User: The target is a DUF1273 domain-containing protein from a Clostridiales bacterium.

Target sequence: MIISFFGHSSYVYTIEDENRLLKMIEEVANGQSVDFYLGGYGDFDVLAKHCANQYKQKHIGSKLVFVTPYINEWLDSRKEYIRENYDETIYPELENVPLRYAISKRNEWIIRQSDYIFMFVKTHFGGAYKALIYAEKHKKKYANVFNGDFELY

Starting binder: MTKEERKEAVREAAKLILDLAKTAPPEQLDELEKIRKDAYSFVEKHLPSLLTSEAEYLFVQAKIVIHQRIAARQ

Predicted complex (target, then binder):
Amino acid sequence: MIISFFGHSSYVYTIEDENRLLKMIEEVANGQSVDFYLGGYGDFDVLAKHCANQYKQKHIGSKLVFVTPYINEWLDSRKEYIRENYDETIYPELENVPLRYAISKRNEWIIRQSDYIFMFVKTHFGGAYKALIYAEKHKKKYANVFNGDFELY
Amino acid sequence: MTKEERKEAVREAAKLILDLAKTAPPEQLDELEKIRKDAYSFVEKHLPSLLTSEAEYLFVQAKIVIHQRIAARQ
Repeated sequence: MIISFFGHSSYVYTIEDENRLLKMIEEVANGQSVDFYLGGYGDFDVLAKHCANQYKQKHIGSKLVFVTPYINEWLDSRKEYIRENYDETIYPELENVPLRYAISKRNEWIIRQSDYIFMFVKTHFGGAYKALIYAEKHKKKYANVFNGDFELY
Repeated sequence: MTKEERKEAVREAAKLILDLAKTAPPEQLDELEKIRKDAYSFVEKHLPSLLTSEAEYLFVQAKIVIHQRIAARQ
């Protein structure tokens, strides 16, 4: 089972949001081993990684997977951090994508691989909103954790 | 210092900032947020190999507490 996360990088989350995300992960995963596809940046991505790691500690075979947008010296400079904080690294085949689009194309690839997606989207602009729209367009199962709603769109 | 001791030092700094976020007087919260943001950015930019997932979490938790307390001053 593959679970991924997209949320606003600068939005400040509450402890209640963290507890809700933990509960929703348990409900969706239903005790299965999960590959968590990660590699975003910002407050929600840090929170999501924390919650994913807590699930992994309870569920044998689950892993934190870093999905890199780059395979150049950017990745090399981070290899030790990645090795210590993630179980695997995946590079989507983005060699034909201009570098300025690498992050968005990595995000689209993650969405296509995902069995379920947790969103924290409050505003109708930015990378998280674009991820939500892409997921809707591709009929992916997702929940927007904002305001405590657990609705599939 | 060993690398593990340096990682622990970063974690302890983040933890101290979180403790201050909870206890600092309200008039100090804006300056504390600047200190927290600068410390997190410095480690992330210049010392990324020392920024463990636990330390990242503590920096973000401190941000959450500071922003909630700033909002509560209204």

Advisor: All structures and binding effects here are computed estimates that only experiments could confirm.

User: The binder's S53 hydrogen-bonds to target N85, while its Q68 has no lasting contact. Does S53Q/Q68H weaken the hold on the target?

Advisor: No, the predicted hold is about the same, so the starting design remains the parent. Q53 still hydrogen-bonds to N85 and rests against target K49, and H68 finds no partner. Glutamine seems able to stand in for serine.

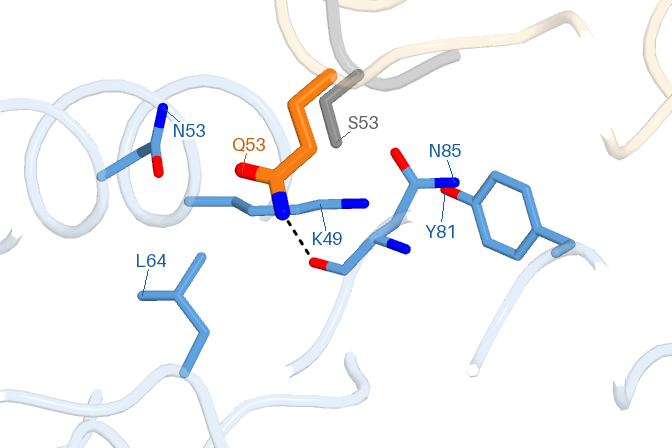
S53Q near target K49 and N85, with the old side chain gray, the new one orange and target residues blue. The close-ups each come from a single predicted structure, whose polar contacts are dashed; the description keeps to bonds found in a majority of the models.

User: Binder K7 forms a salt bridge with target E84, Y40 grazes target V46, and I64 packs against target Y13. How does K7R/Y40H/I64V rank against the parent?

Advisor: About level in predicted binding, and the parent stays. R7 keeps the bridge, H40 has no steady partner, and V64 touches target V12 and Y13. The main contacts survive, which probably explains the tie.

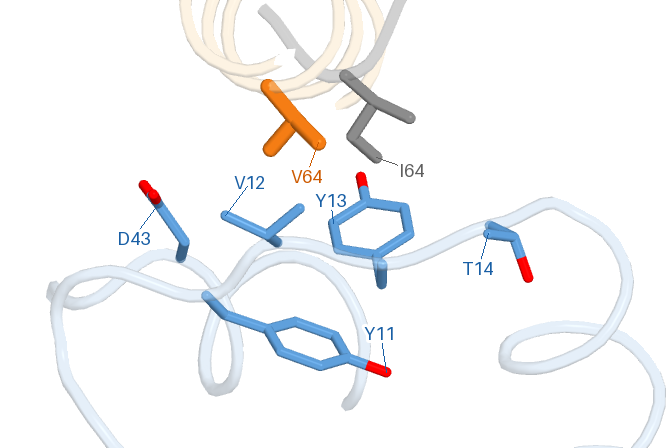
I64V with target V12, Y13 and T14.

User: Binder L51 brushes target Y81 and N85. E56 touches target V46, pairs with K49 and hydrogen-bonds to Y81, while binder K63 pairs with target D43. True or false: L51F/E56K/K63G changes binding very little.

Advisor: False; predicted binding deteriorates sharply, and the mutant is dropped. No reliable bound arrangement emerges. Putting lysine opposite target K49 and removing the partner of D43 are both plausible causes, but the replacements can't be judged separately.

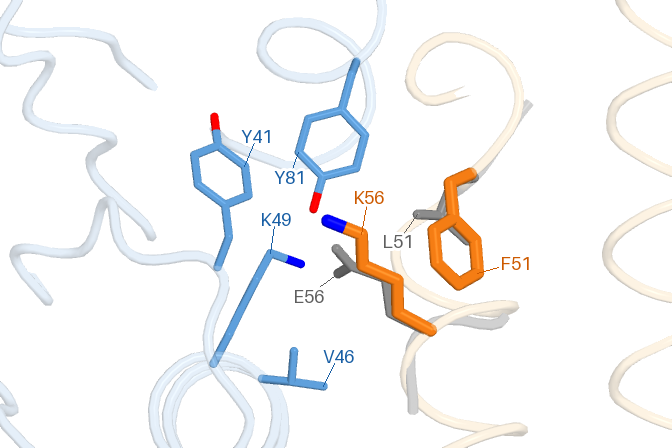
E56K and L51F with target V46, K49 and Y81.

User: Binder Y57 hydrogen-bonds to target E18 and lies against E18 and H50, and I64 contacts target Y13. Is Y57E/I64L worth keeping?

Advisor: No, computed binding declines steeply, again without a trustworthy placement. Glutamate would remove the ring and bring negative charge toward target E18, though I64L may share the blame.

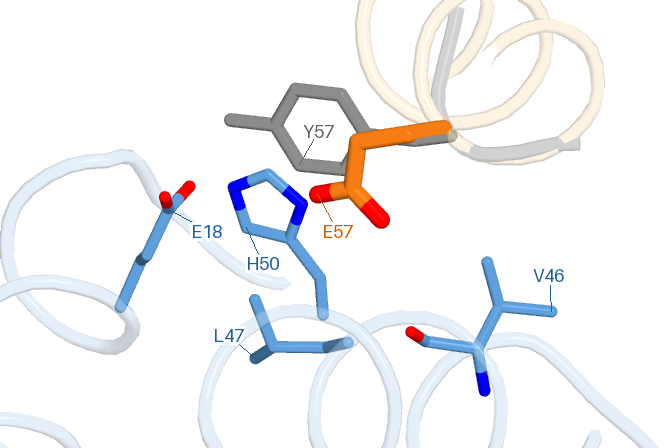
Y57E laid onto the parent's pose, with target E18, L47 and H50.

User: Binder P26 has no regular target contact, and Q61 only skims target E18. Which way, if any, does P26V/Q61K move binding?

Advisor: Strongly upward in the prediction, and this mutant becomes the parent. K61 forms a salt bridge with E18, and binder I64 gains contact with target T14. The charge pair is the likeliest reason, although V26, still away from the target, could act through the binder's fold.

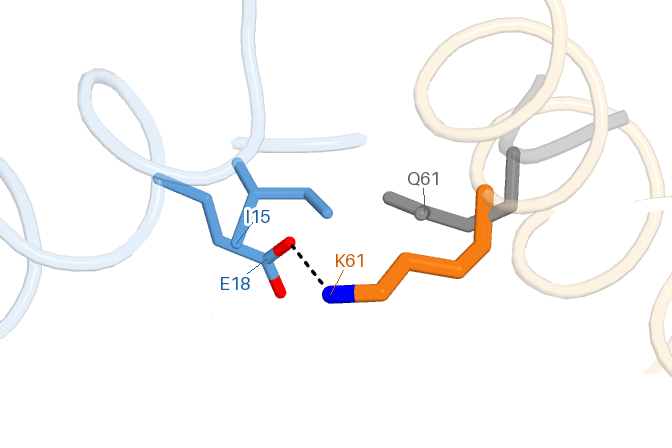
Q61K with target I15 and E18.

User: In this parent, E56 rests on target V46 and hydrogen-bonds to target Y81. Does E56V loosen the hold?

Advisor: Yes, the modelled hold is much reduced, so E56 stays. Valine still touches V46 but cannot bond to Y81, and binder S53 loses a hydrogen bond to target N85. Nonpolar contact alone appears insufficient here.

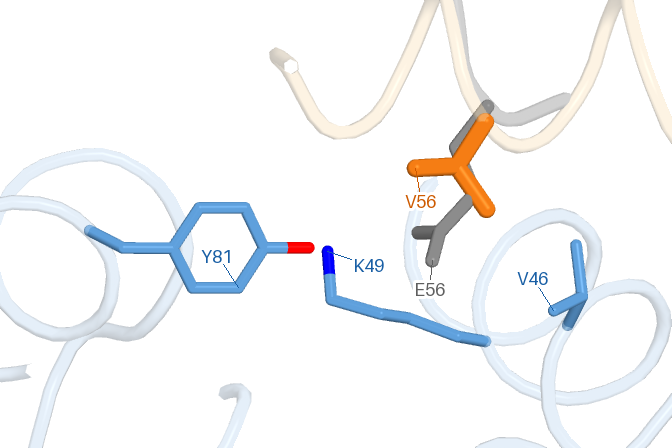
E56V with target V46, K49 and Y81.

User: Binder Y57 bonds to target E18 and touches H50, K61 also pairs with E18, and H67 lies on target V12. Where does Y57F/K61T/H67F rank?

Advisor: Far below the parent in predicted binding, so it is discarded. The binder shifts: F57 lies against target Y13, E18, L47 and H50, T61 just reaches Y13, and F67 leaves V12. Binder S53 also loses hydrogen bonds to target K49 and N85. Removing the polar links to E18 probably lets the helix slip.

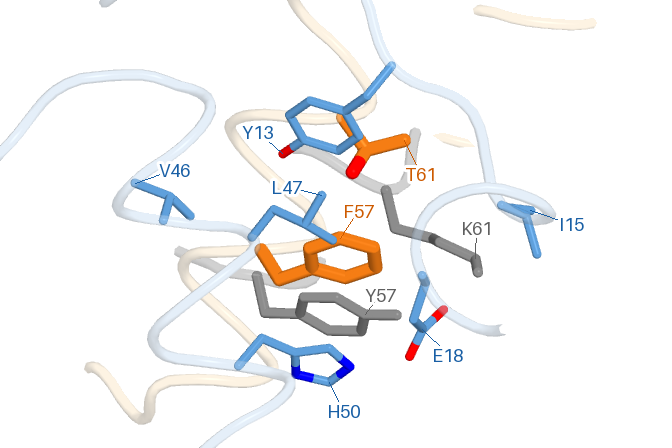
Y57F and K61T with target Y13, E18, L47 and H50.

User: Binder K22 and P48 make no steady target contact, and H67 sits against target V12. True or false: K22E/P48I/H67F makes little difference.

Advisor: False; predicted binding improves, making this the parent. I48 now packs against target Y81, F67 rests on V12, and E22 stays clear of the target. Better hydrophobic coverage is a reasonable explanation, though no single replacement can be credited.

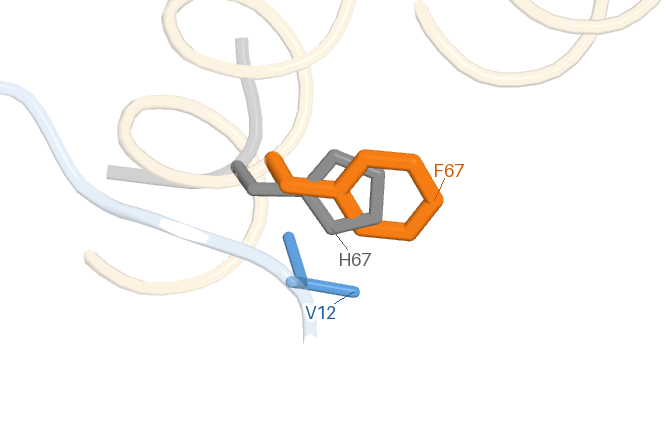
H67F with target V12.

User: Binder Y57 now contacts target E18, L47 and H50, with its hydroxyl bonded to E18. Is Y57F worth adopting alone?

Advisor: No, predicted binding falls heavily, and tyrosine stays. F57 touches target V46 and H50 but loses E18. Binder K61 also loses its bridge to E18, while V60 and I64 lose target L47 and I15, respectively. Only a hydroxyl has gone, suggesting that it positions this whole stretch of helix.

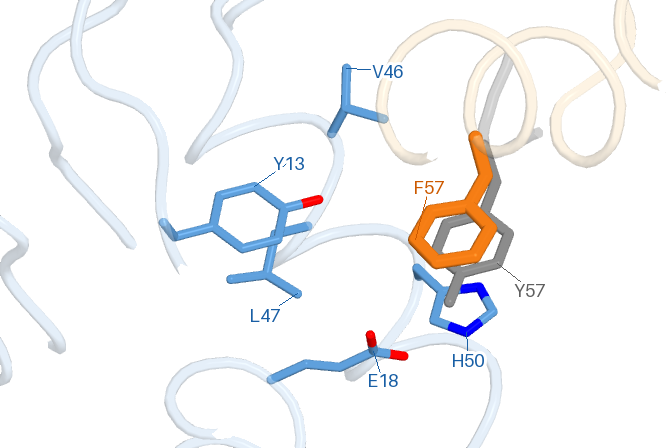
Y57F with target E18, V46, L47 and H50.

User: Binder K63 makes a salt bridge with target D43. In what direction does K63R take binding?

Advisor: Downward, by the prediction, so lysine is retained. Arginine keeps the bridge and packs against D43, but binder Y57, V60 and I64 all lose target L47. The bulkier tip may nudge the helix off that hydrophobic residue.

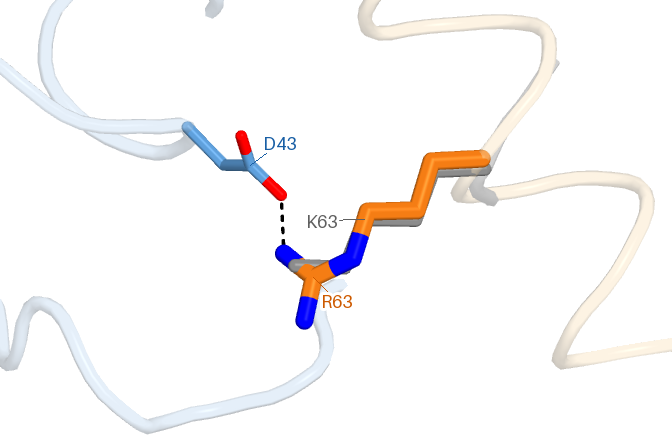
K63R with target D43.

User: Binder L51 touches target Y81, E56 engages target V46, K49 and Y81, and K61 pairs with target E18. Does L51I/E56S/K61Q reduce the hold?

Advisor: Yes, the predicted hold is far weaker, and the parent stands. I51 keeps Y81, but S56 retains only V46, and Q61 trades the salt bridge for a hydrogen bond. Binder Q68 also loses target T14 and I15. The lost charge pairs probably matter most, consistent with the earlier changes at 56 and 61.

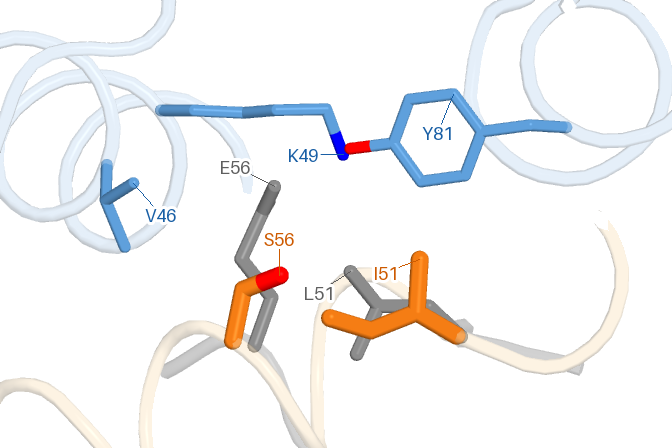
E56S and L51I with target V46, K49 and Y81.

User: Binder S53 hydrogen-bonds to target K49 and N85, with a further backbone bond to N85. How does S53D rank?

Advisor: Below the parent in computed binding, so serine stays. D53 gains a salt bridge with K49 but holds N85 only through the backbone, and binder Q68 loses its bond to the backbone of target I15. Serine and glutamine can donate a side-chain hydrogen bond and aspartate cannot, which may outweigh the new charge pair.

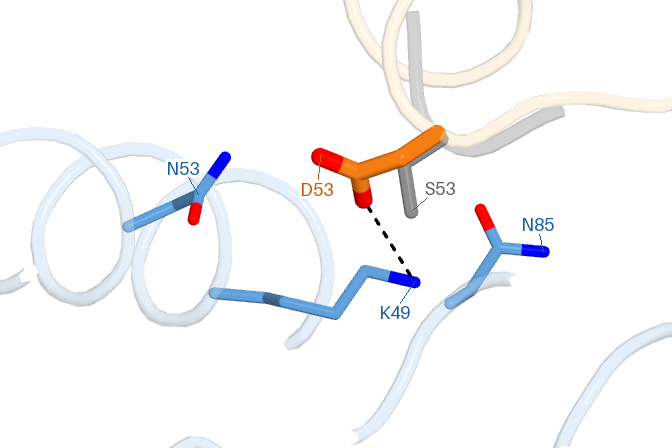
S53D with target K49 and N85.

User: Binder T52, in the loop before the third helix, makes only glancing contact with target N85. True or false: T52G leaves binding nearly unchanged.

Advisor: False; modelled binding improves, and this becomes the parent. G52 still only grazes N85, while binder K3 gains packing against target E80. The local contacts don't explain the gain, though glycine may let the loop turn more comfortably.

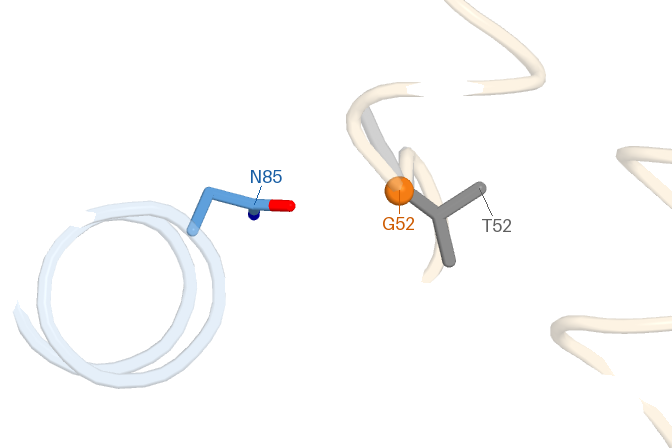
T52G with target N85.

User: Binder F67 lies on target V12, and Q68 on target I15. Would F67Y/Q68M be worth keeping?

Advisor: No, predicted binding declines. Y67 still touches V12, and M68 reaches target T14 as well as I15. These contacts offer no clear reason for the drop, and either replacement could be responsible.

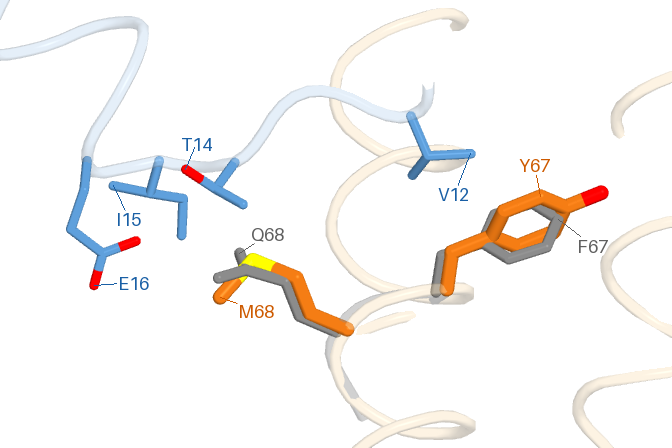
Q68M and F67Y with target V12, T14 and I15.

User: Binder D30, in the second helix, has no steady partner on the target. Which way does D30E move binding?

Advisor: Neither way; the prediction stays put, and so does the parent. E30 also makes no lasting contact, so a slightly longer acid here probably has little to affect.

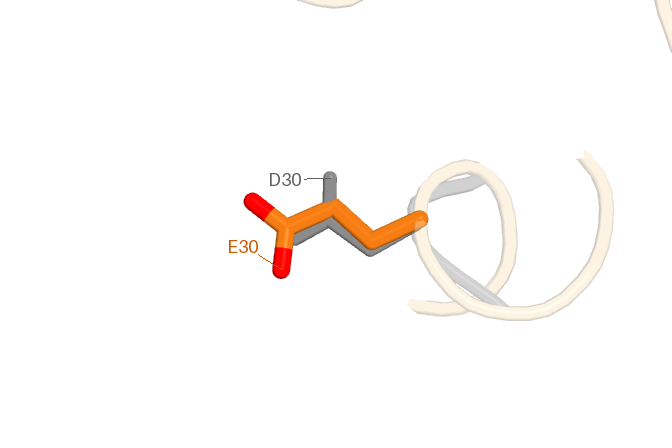
D30E, with no target residue close enough to draw.

User: Binder E44 hydrogen-bonds to target Y41. Does E44L weaken the hold?

Advisor: No, the computed hold is essentially unaffected, and the parent is kept. Leucine loses the bond and gains no steady contact, suggesting that this link contributes little.

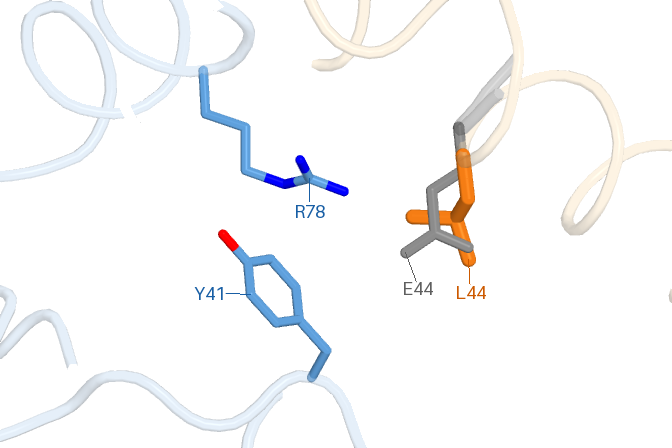
E44L with target Y41 and R78.

User: Binder I64 now nestles among target Y13, T14, I15 and L47. How does I64L alone rank?

Advisor: Below the parent in predicted binding, so isoleucine stays. L64 touches only target V12 and Y13, and binder Y57 and V60 lose L47 too. Since valine was tolerated in an earlier combination, branching close to the backbone may suit this site better than leucine's shape.

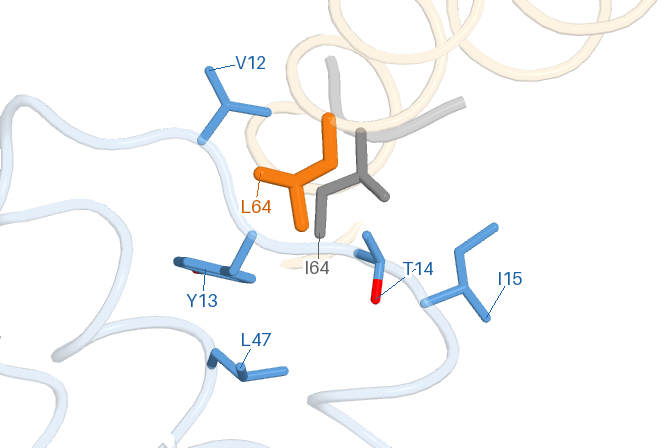
I64L with target V12, Y13, T14, I15 and L47.

User: Binder E44 bonds to target Y41, E56 engages target V46, K49 and Y81, and I64 fills the site beside target Y13 and L47. True or false: E44R/E56L/I64V barely changes binding.

Advisor: False; predicted binding deteriorates greatly, and the mutant is set aside. R44 bonds to the backbone of Y41, L56 keeps only V46, and V64 keeps only target Y13 and T14. Binder I48 loses Y81, and Y57 and V60 lose L47. Given the E56V result, losing the glutamate is the leading suspect.

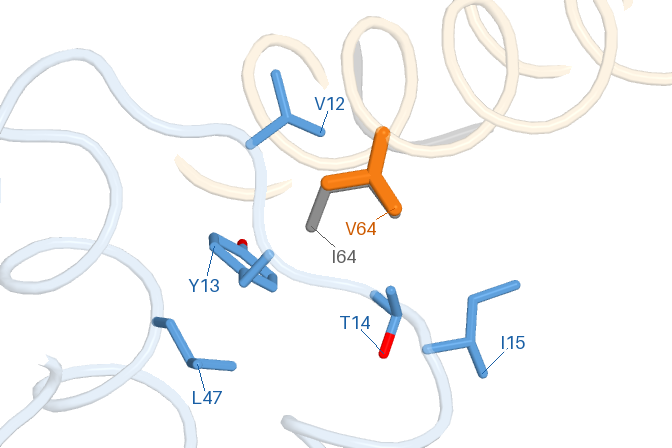
I64V with target Y13, T14, I15 and L47.

User: Binder V10 makes no regular target contact, and Q68 rests on target I15. Is V10I/Q68E worth adopting?

Advisor: Not especially; expected binding barely changes, and the parent remains. I10 stays out of contact, while E68 touches target T14 and I15 and bonds to the backbone of I15. Binder L51 gains target Y81, but K3 loses its packing on target E80. These small changes may offset each other.

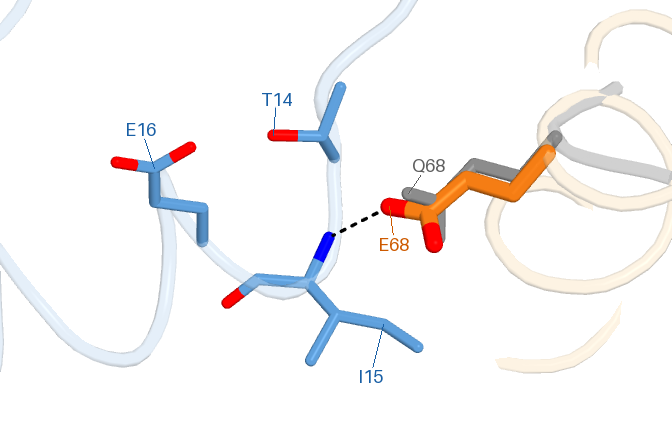
Q68E with target T14, I15 and E16.

User: Which design comes out best, and what does this target want?

Advisor: The best carries K22E/P26V/P48I/T52G/Q61K/H67F and is predicted to bind far better than the start.

Its sequence is: MTKEERKEAVREAAKLILDLAETAPVEQLDELEKIRKDAYSFVEKHLISLLGSEAEYLFVKAKIVIFQRIAARQ

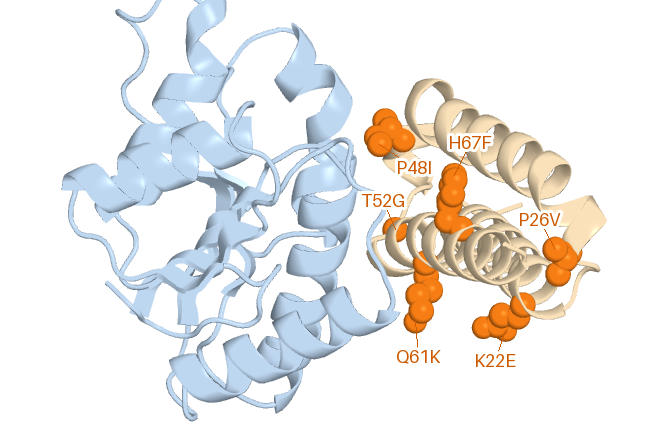
The whole final complex, with the target pale blue, the binder pale orange and side chains that differ from the start as orange spheres.

The predictions favor an interface carried by the binder's third helix. They call for tyrosine at 57 and lysine at 61 to hold target E18, glutamate at 56 for target K49 and Y81, and lysine at 63 for target D43. Position 53 suits a small hydrogen-bond donor facing target N85, with glycine just before it.

Hydrophobic packing completes the modelled fit: binder V60 on target V46 and L47, I64 among target Y13, T14, I15 and L47, F67 on target V12, and I48 on target Y81. Binder K3 and K7 add positive charge opposite target E80 and E84, while binder positions 30 and 44 tolerate the single replacements tried.

The predictions argue against removing the acid at 56 or the hydroxyl at 57, and against aspartate at 53, arginine at 63 or leucine at 64. Even conservative swaps fare worse here when they pull the helix away from target E18 or L47.